A binder for this site on a bacterial recombinase has to satisfy a chemically mixed surface. Tryptophan rings and aliphatic side chains, which favor burial, lie among carboxylates and glutamine amides, which need polar partners once they lose their water.

The target sequence is: MKSRSPTKVETAWMAKLTELGCCVCWREYDVHTPTEIHHIDGKTKPEAHLKTIGLCYRHHREGVNNDRYVSRHPFKREFEKRYGTESSLLNWTRQQFE

The starting binder is a 119-residue nanobody: QVQLVESGGGLVQAGGSLRLSCTASGRTSDLFRMAWFRQAPGKEREFLATVLWATGNAYYMDSVKGRFTISRDKGKNTVYLQMDSLKPEDTAVYYCTAHLRSNLRKRYWGQGTQVTVSS

The predicted pose of the binder on its target:
């Protein structure tokens, strides 16, 4: 099943994520880092582009799992154990814009 | 550019309370978030709590959750740290910090205020 192009609302949401930076870096260190968009429920479901968070390269896909940090890809279970579920990170991210 | 000035530090007995203040001056219309850190002798600097400037929403590290409360007063450009149930382990220099919307990569620091908790 193919992902679809984001709507105007979804594009605005993802622009906010890009400006905010990595949600893990904010929660863990209170610091801004440049971010990538991560779809927590994949790209094909309705509202997939609203179920997104910002993760820096390190926390998103560098592929590291050690004492200092864990990358979401490929270590989802370890990532969520350390930083909270992806749904909780999404909820936290939404609260930055209330 | 913002300047941050902490106050309210001092000597307090274990179990006591203390309220720190930090007043921002300069480009305060651009404030995004303010936070408190501390550094005890021989230890690394520790992040404690942050408050979003626009909403007042607060977030805490587990080490202080339930004992410390961060809040802000936009009219006075001031952030507060209410510290209750103080322990000797809370002895440290406490630093106020800020980020501005115009440059989220830059953290501004105050000079710090000493808190000493006696047993």
């Amino acid at each position: 099943m193919k992902s679809r192009s984001p709507t105007k609302v979804e594009t605005a949401w993802m622009a906010k994520l890009t400006e905010l930076g990595c949600c893990v870096c904010w929660r863990e260190y209170d610091v801004h880092t440049p971010t990538e968009i991560h779809h927590i429920d994949g790209k094909t479901k309705p509202e997939a582009h609203l179920k997104t968070i910002g993760l820096c390269y390190r926390h998103h896909r560098e592929g590291v799992n050690n004492d200092r940090y864990v990358s979401r890809h490929p270590f989802k279970r370890e990532f969520e154990k350390r930083y909270g579920t992806e749904s909780s990170l999404l909820n936290w991210t939404r609260q930055q814009f209330e | 550019q913002v300047q941050l000035v902490e106050s309210g530090g001092g000597l307090v007995q274990a179990g006591g309370s203390l309220r720190l203040s930090c007043t921002a001056s300069g480009r305060t219309s651009d404030l995004f978030r303010m936070a408190w850190f501390r550094q005890a002798p021989g230890k690394e600097r520790e992040f404690l709590a942050t408050v979003l400037w626009a909403t007042g929403n607060a977030y805490y590290m587990d080490s202080v959750k339930g004992r410390f409360t961060i809040s802000r007063d936009k009219g006075k450009n001031t952030v507060y740290l209410q510290m209750d149930s103080l322990k000797p382990e809370d002895t440290a220099v406490y630093y106020c910090t800020a980020h501005l919307r115009s440059n989220l990569r830059k953290r501004y620091w105050g000079q710090g205020t000493q808190v000493t908790v006696s047993s």

Numbering runs sequentially along each chain and follows no antibody scheme. All structures and outcomes here are predictions from a structural model, plausible but not verified by measurement.

In the starting design, which is the first lead, the binder's R33, F37, F47, T50 and R107 surround the target's loop residue D30. The binder's R33 and H99 lie against the target's helical W26, while CDR2 reaches toward the target's W92, Q96 and E98.

The predicted effect of A35->Y on target engagement is a large reduction. The binder's A35, in CDR1, only grazes the target's D30, and with tyrosine the model finds no convincing bound arrangement. There is probably too little room for a ring among the residues already gathered around D30.

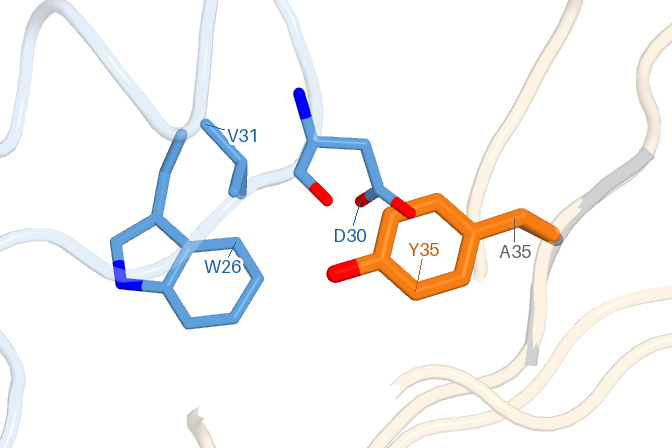
A35->Y is overlaid on the lead's pose near target W26, D30 and V31, with the old side chain gray, the new one orange and target residues blue. Throughout, dashed lines are the polar contacts of just the one model drawn; the text counts only contacts that most of the models share.

The mutant R33->P is likely a far looser binder than the current lead. This CDR1 arginine rests on the target's W26 and forms a salt bridge with its D30. Proline cannot supply that charge or reach and may also distort the backbone; no reliable complex emerges.

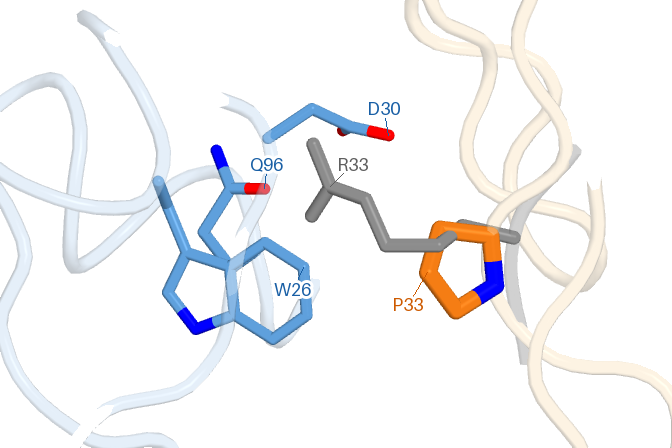
R33->P is overlaid on the lead's pose near target W26, D30 and Q96.

As far as binding goes, L52->Q is predicted to be detrimental. Leucine in CDR2 sits against the target's Q96, which glutamine hardly reaches. The binder's N57 gains a hydrogen bond to target Q95, but its Y59 loses one to target Q96. A nonpolar side chain here may help seat the loop.

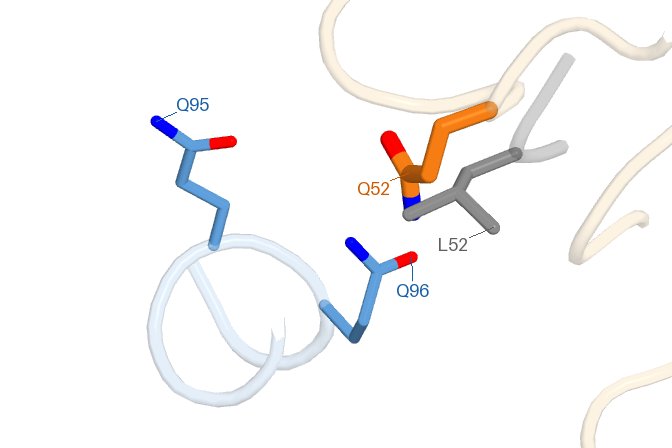
L52->Q is shown with target Q95 and Q96.

The modelled interface after T55->R is plausibly more stable. Threonine in CDR2 already touches the target's E98, and arginine keeps that contact while adding a salt bridge. A long, positive side chain is a natural partner for this loop glutamate. The mutant becomes the current lead.

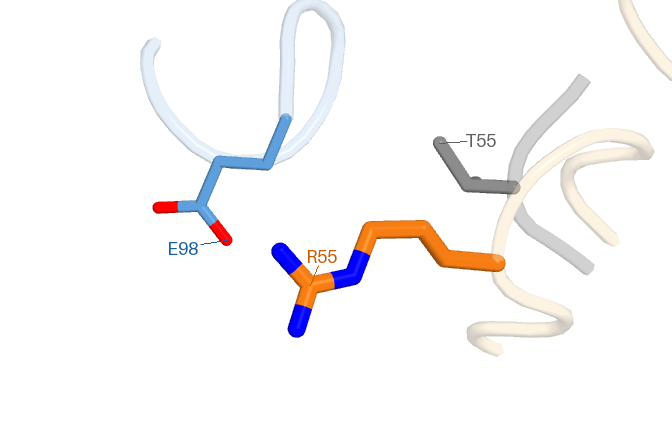
T55->R is shown with target E98.

With R33->V, predicted engagement falls far below that of the current lead. In this lead, the binder's R33 also hydrogen-bonds to the target's Q96, linking it with W26 and D30. Valine gives no dependable pose, which suggests that proline's backbone constraint was not the only problem at this position.

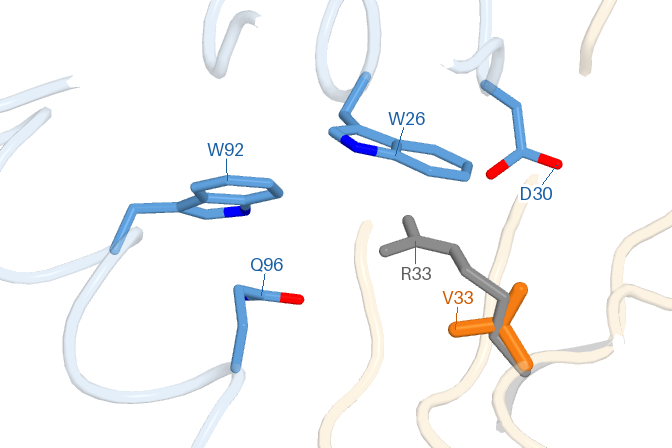
R33->V is overlaid on the lead's pose near target W26, D30, W92 and Q96.

L104->P likely loosens binding greatly. The CDR3 leucine nestles against the target's W26 and H32, and with proline the model cannot place the binder with confidence. Lost hydrophobic contact, a restricted loop backbone or both could be responsible.

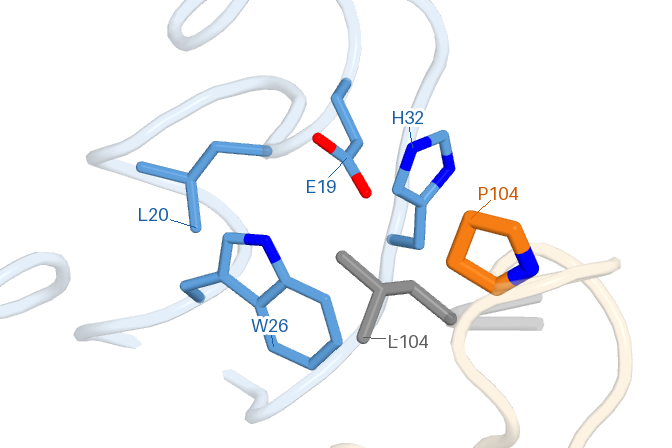
L104->P is shown with target E19, L20, W26 and H32.

For binding, H99->W is expected to be strongly detrimental. The CDR3 histidine contacts the target's W26. Tryptophan keeps that contact, extends to the target's V31 and H32, and hydrogen-bonds to its D30. These gains do not explain the result, though the bulky double ring may be hard to accommodate.

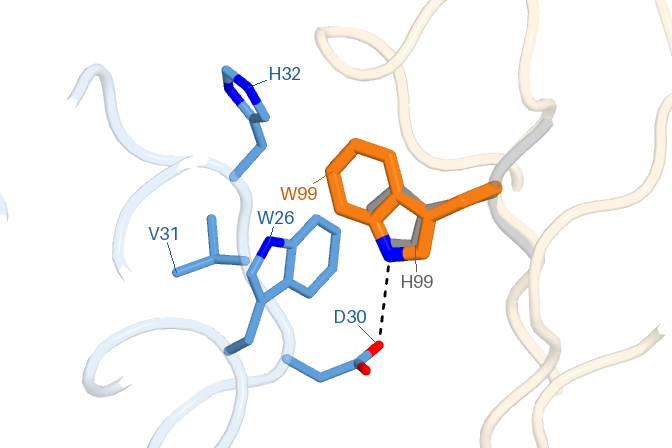
H99->W is shown with target W26, D30, V31 and H32.

After F32->L/Y59->R, the predicted interface is much less stable. The binder's F32, in CDR1, had covered the target's L20, while its Y59, in CDR2, had leaned on target W92 and hydrogen-bonded to Q95 and Q96. The double mutant has no trustworthy pose. Two aromatic rings go at once, so their shares of the loss cannot be separated.

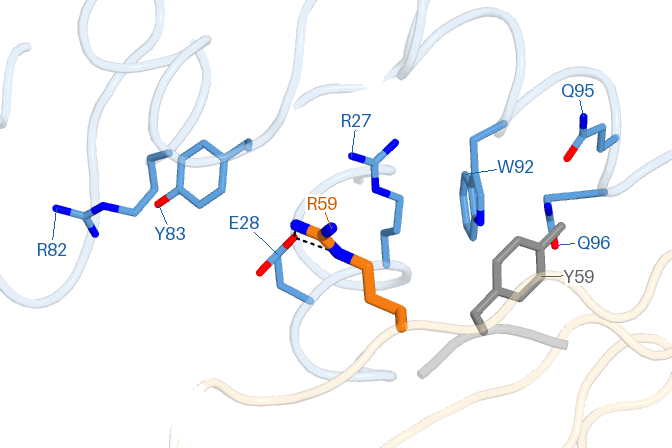
Y59->R is shown with target R27, E28, R82, Y83, W92, Q95 and Q96.

H99->F leaves predicted engagement comparable to that of the current lead. Phenylalanine meets the target's W26 as histidine does and adds nothing further, so a single ring seems sufficient for this contact. The lead keeps its histidine.

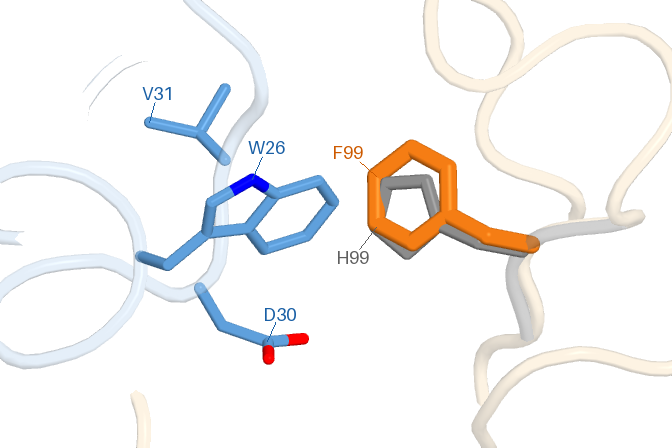
H99->F is shown with target W26, D30 and V31.

The mutant N57->E/H99->R is likely a much looser binder. In CDR2, asparagine only brushes the target's Q95, whereas glutamate hydrogen-bonds to its W92. Arginine at 99 stays on target W26 and adds a salt bridge and a backbone hydrogen bond to D30.

However, the binder shifts. Its F32 moves from target L20 to W26, its F37 leaves target D30, and its R33 trades the bond to target Q96 for bonds to the backbone of W26 and R27. The new polar contacts apparently fail to repay this rearrangement, which either mutation could have caused.

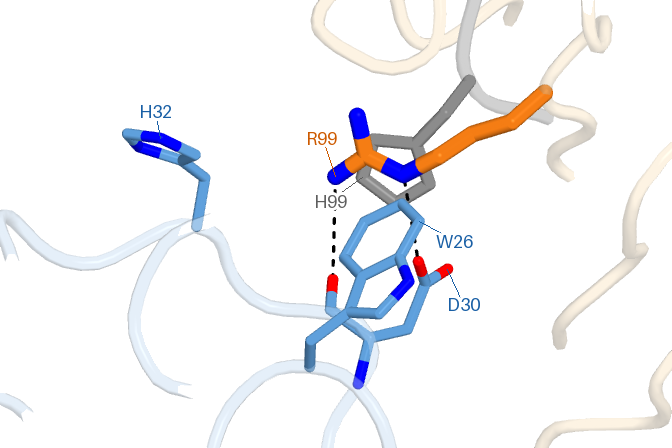
H99->R is shown with target W26, D30 and H32.

As for binding, T97->S/H99->Y is predicted to be beneficial. In CDR3, threonine barely reaches the target's D30, and serine makes no lasting contact. Tyrosine extends beyond the target's W26 to V31 and H32 and hydrogen-bonds to the H32 backbone. The binder's R107 gives up its salt bridge with target D30 and settles against V31.

A single ring tipped with a hydroxyl may offer the polar reach that phenylalanine lacks without the width of tryptophan. Serine could also be making room, and neither mutation is tested alone. Both pass into the current lead.

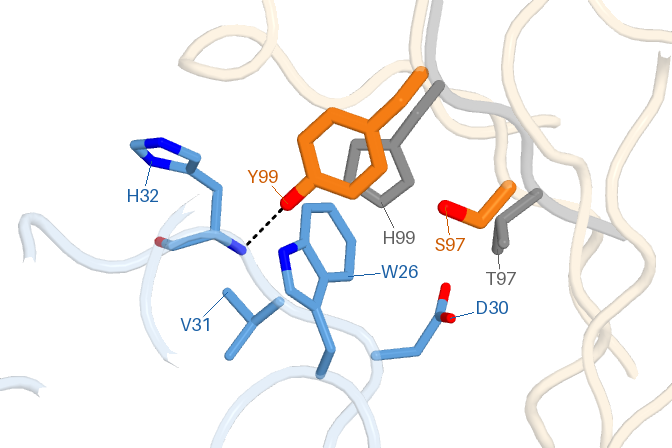
T97->S/H99->Y is shown with target W26, D30, V31 and H32.

The modelled interface after L52->F/R105->F is plausibly far less stable. Phenylalanine at 52 adds the target's W92 to leucine's contact with Q96, and phenylalanine at 105, in CDR3, adds the target's P34 to arginine's contact with H32. The binder's R107 regains its salt bridge with target D30. But its Y59 moves onto target R27, losing W92 and the hydrogen bonds to Q95 and Q96. The ring at 52 may be displacing Y59, although the change at 105 could contribute too.

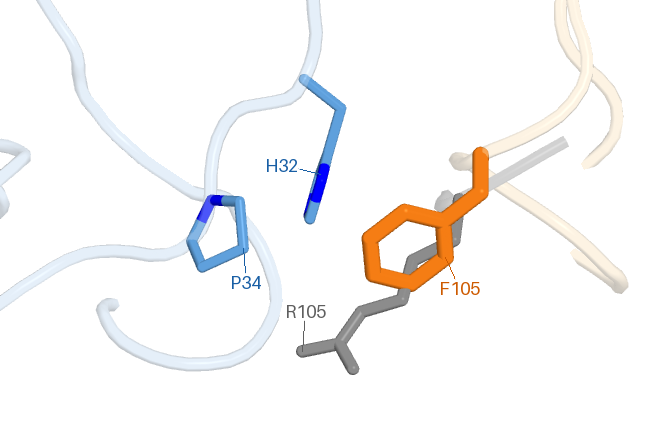
R105->F is shown with target H32 and P34.

The computed effect of R33->T/R105->Y on engagement is a steep drop. One binder arginine had joined the target's W26, D30 and Q96, the other had touched its H32, and the mutant yields no credible complex. Given the earlier single mutants, losing R33 could be enough, so little is learned about tyrosine at 105.

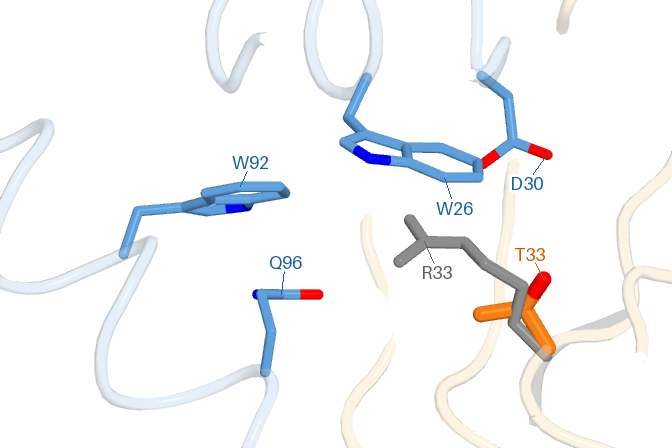
R33->T is overlaid on the lead's pose near target W26, D30, W92 and Q96.

R33->L/R55->K likely binds far more loosely than the current lead, and again the pose is uncertain. Leucine cannot reproduce R33's polar bonds to the target's D30 and Q96. Lysine keeps the charge of the binder's R55, which in this lead touches the target's E98 and hydrogen-bonds to its backbone. The loss of R33 probably masks whatever lysine does.

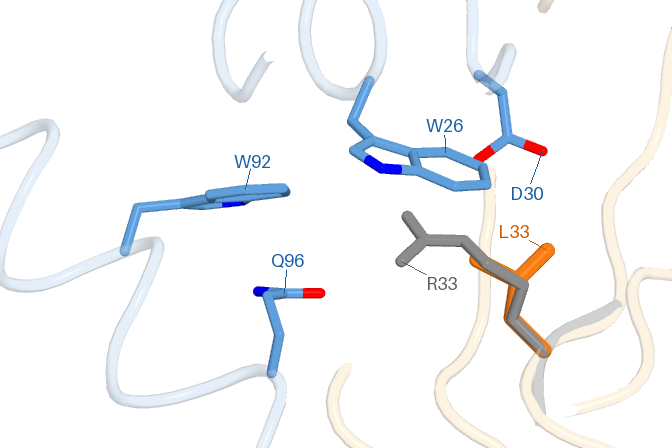
R33->L is overlaid on the lead's pose near target W26, D30, W92 and Q96.

Where binding is concerned, N57->R is predicted to be beneficial. Asparagine scarcely meets the target's Q95, but arginine lies along it and forms a salt bridge with the target's E98. Its length and charge appear to suit this acidic end of the site. The mutant becomes the current lead.

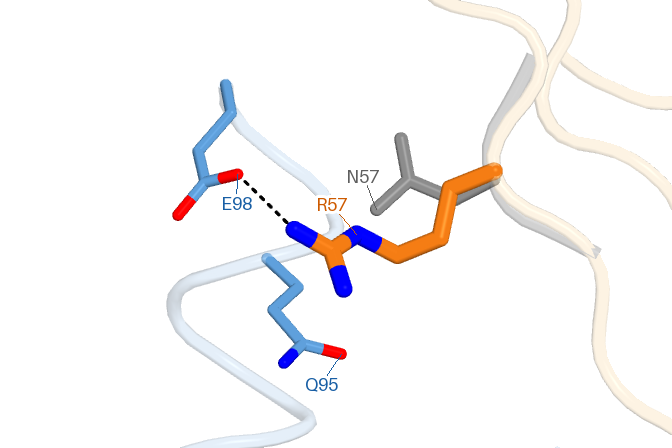
N57->R is shown with target Q95 and E98.

After Y59->K, the predicted interface is much less stable. The binder loses tyrosine's contact with the target's W92 and its hydrogen bonds to Q95 and Q96, and lysine puts a positive charge close to the target's R27. The binder's R107 swaps target V31 for the salt bridge with D30, which evidently does not compensate. Lost contacts and charge repulsion probably both count, and the same reasoning could apply to the earlier arginine at 59.

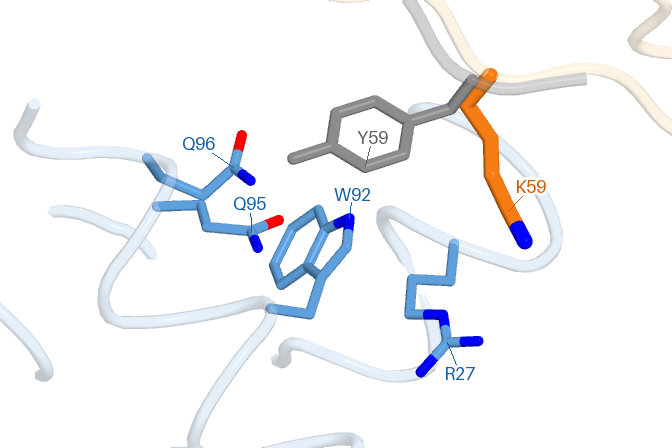
Y59->K is shown with target R27, W92, Q95 and Q96.

The best design overall carries T55->R/N57->R/T97->S/H99->Y. It has a confidently modelled interface and is predicted to bind far better than the starting nanobody.

Its sequence is: QVQLVESGGGLVQAGGSLRLSCTASGRTSDLFRMAWFRQAPGKEREFLATVLWARGRAYYMDSVKGRFTISRDKGKNTVYLQMDSLKPEDTAVYYCSAYLRSNLRKRYWGQGTQVTVSS

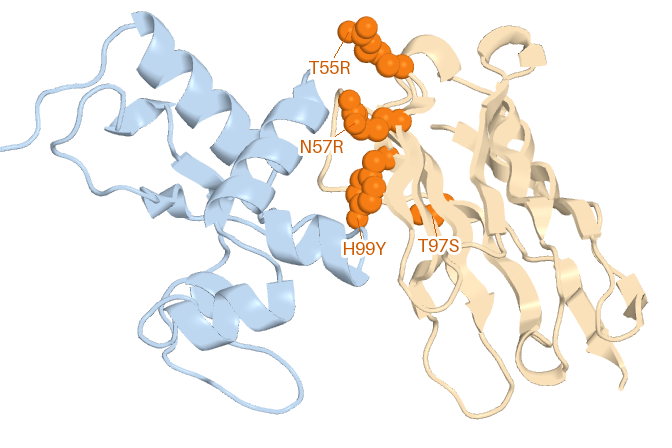
The whole final complex is shown with the target pale blue, the binder pale orange and the side chains that differ from the start as orange spheres.

Against this target, the predictions favor arginine at binder position 33, where one side chain covers the target's W26, pairs with D30 and bonds to Q96. Every mutant lacking it loses a reliable pose. The binder's F37, F47, T50 and R107 complete the setting around target D30, and the small A35 appears to suit this space. Along the neighboring target loop, the predictions favor tyrosine at 99, together with serine at 97, to reach from W26 to V31 and H32, and leucine at 104. The binder's F32 covers target L20 and its R105 touches target H32, though neither is tested alone.

In CDR2, the predictions favor leucine at 52 against the target's Q96, tyrosine at 59 to engage its W92, Q95 and Q96, and arginines at 55 and 57 beside its E98. In the final model, R57 holds that salt bridge while R55 stays in contact.

The changes to avoid are a large ring at 35, tryptophan at 99, proline at 104, glutamine at 52 and a positive charge at 59 near the target's R27. Extra contacts are no guarantee of improvement here: the predictions favor additions that leave the binder's R33 and Y59 bonded to their existing partners.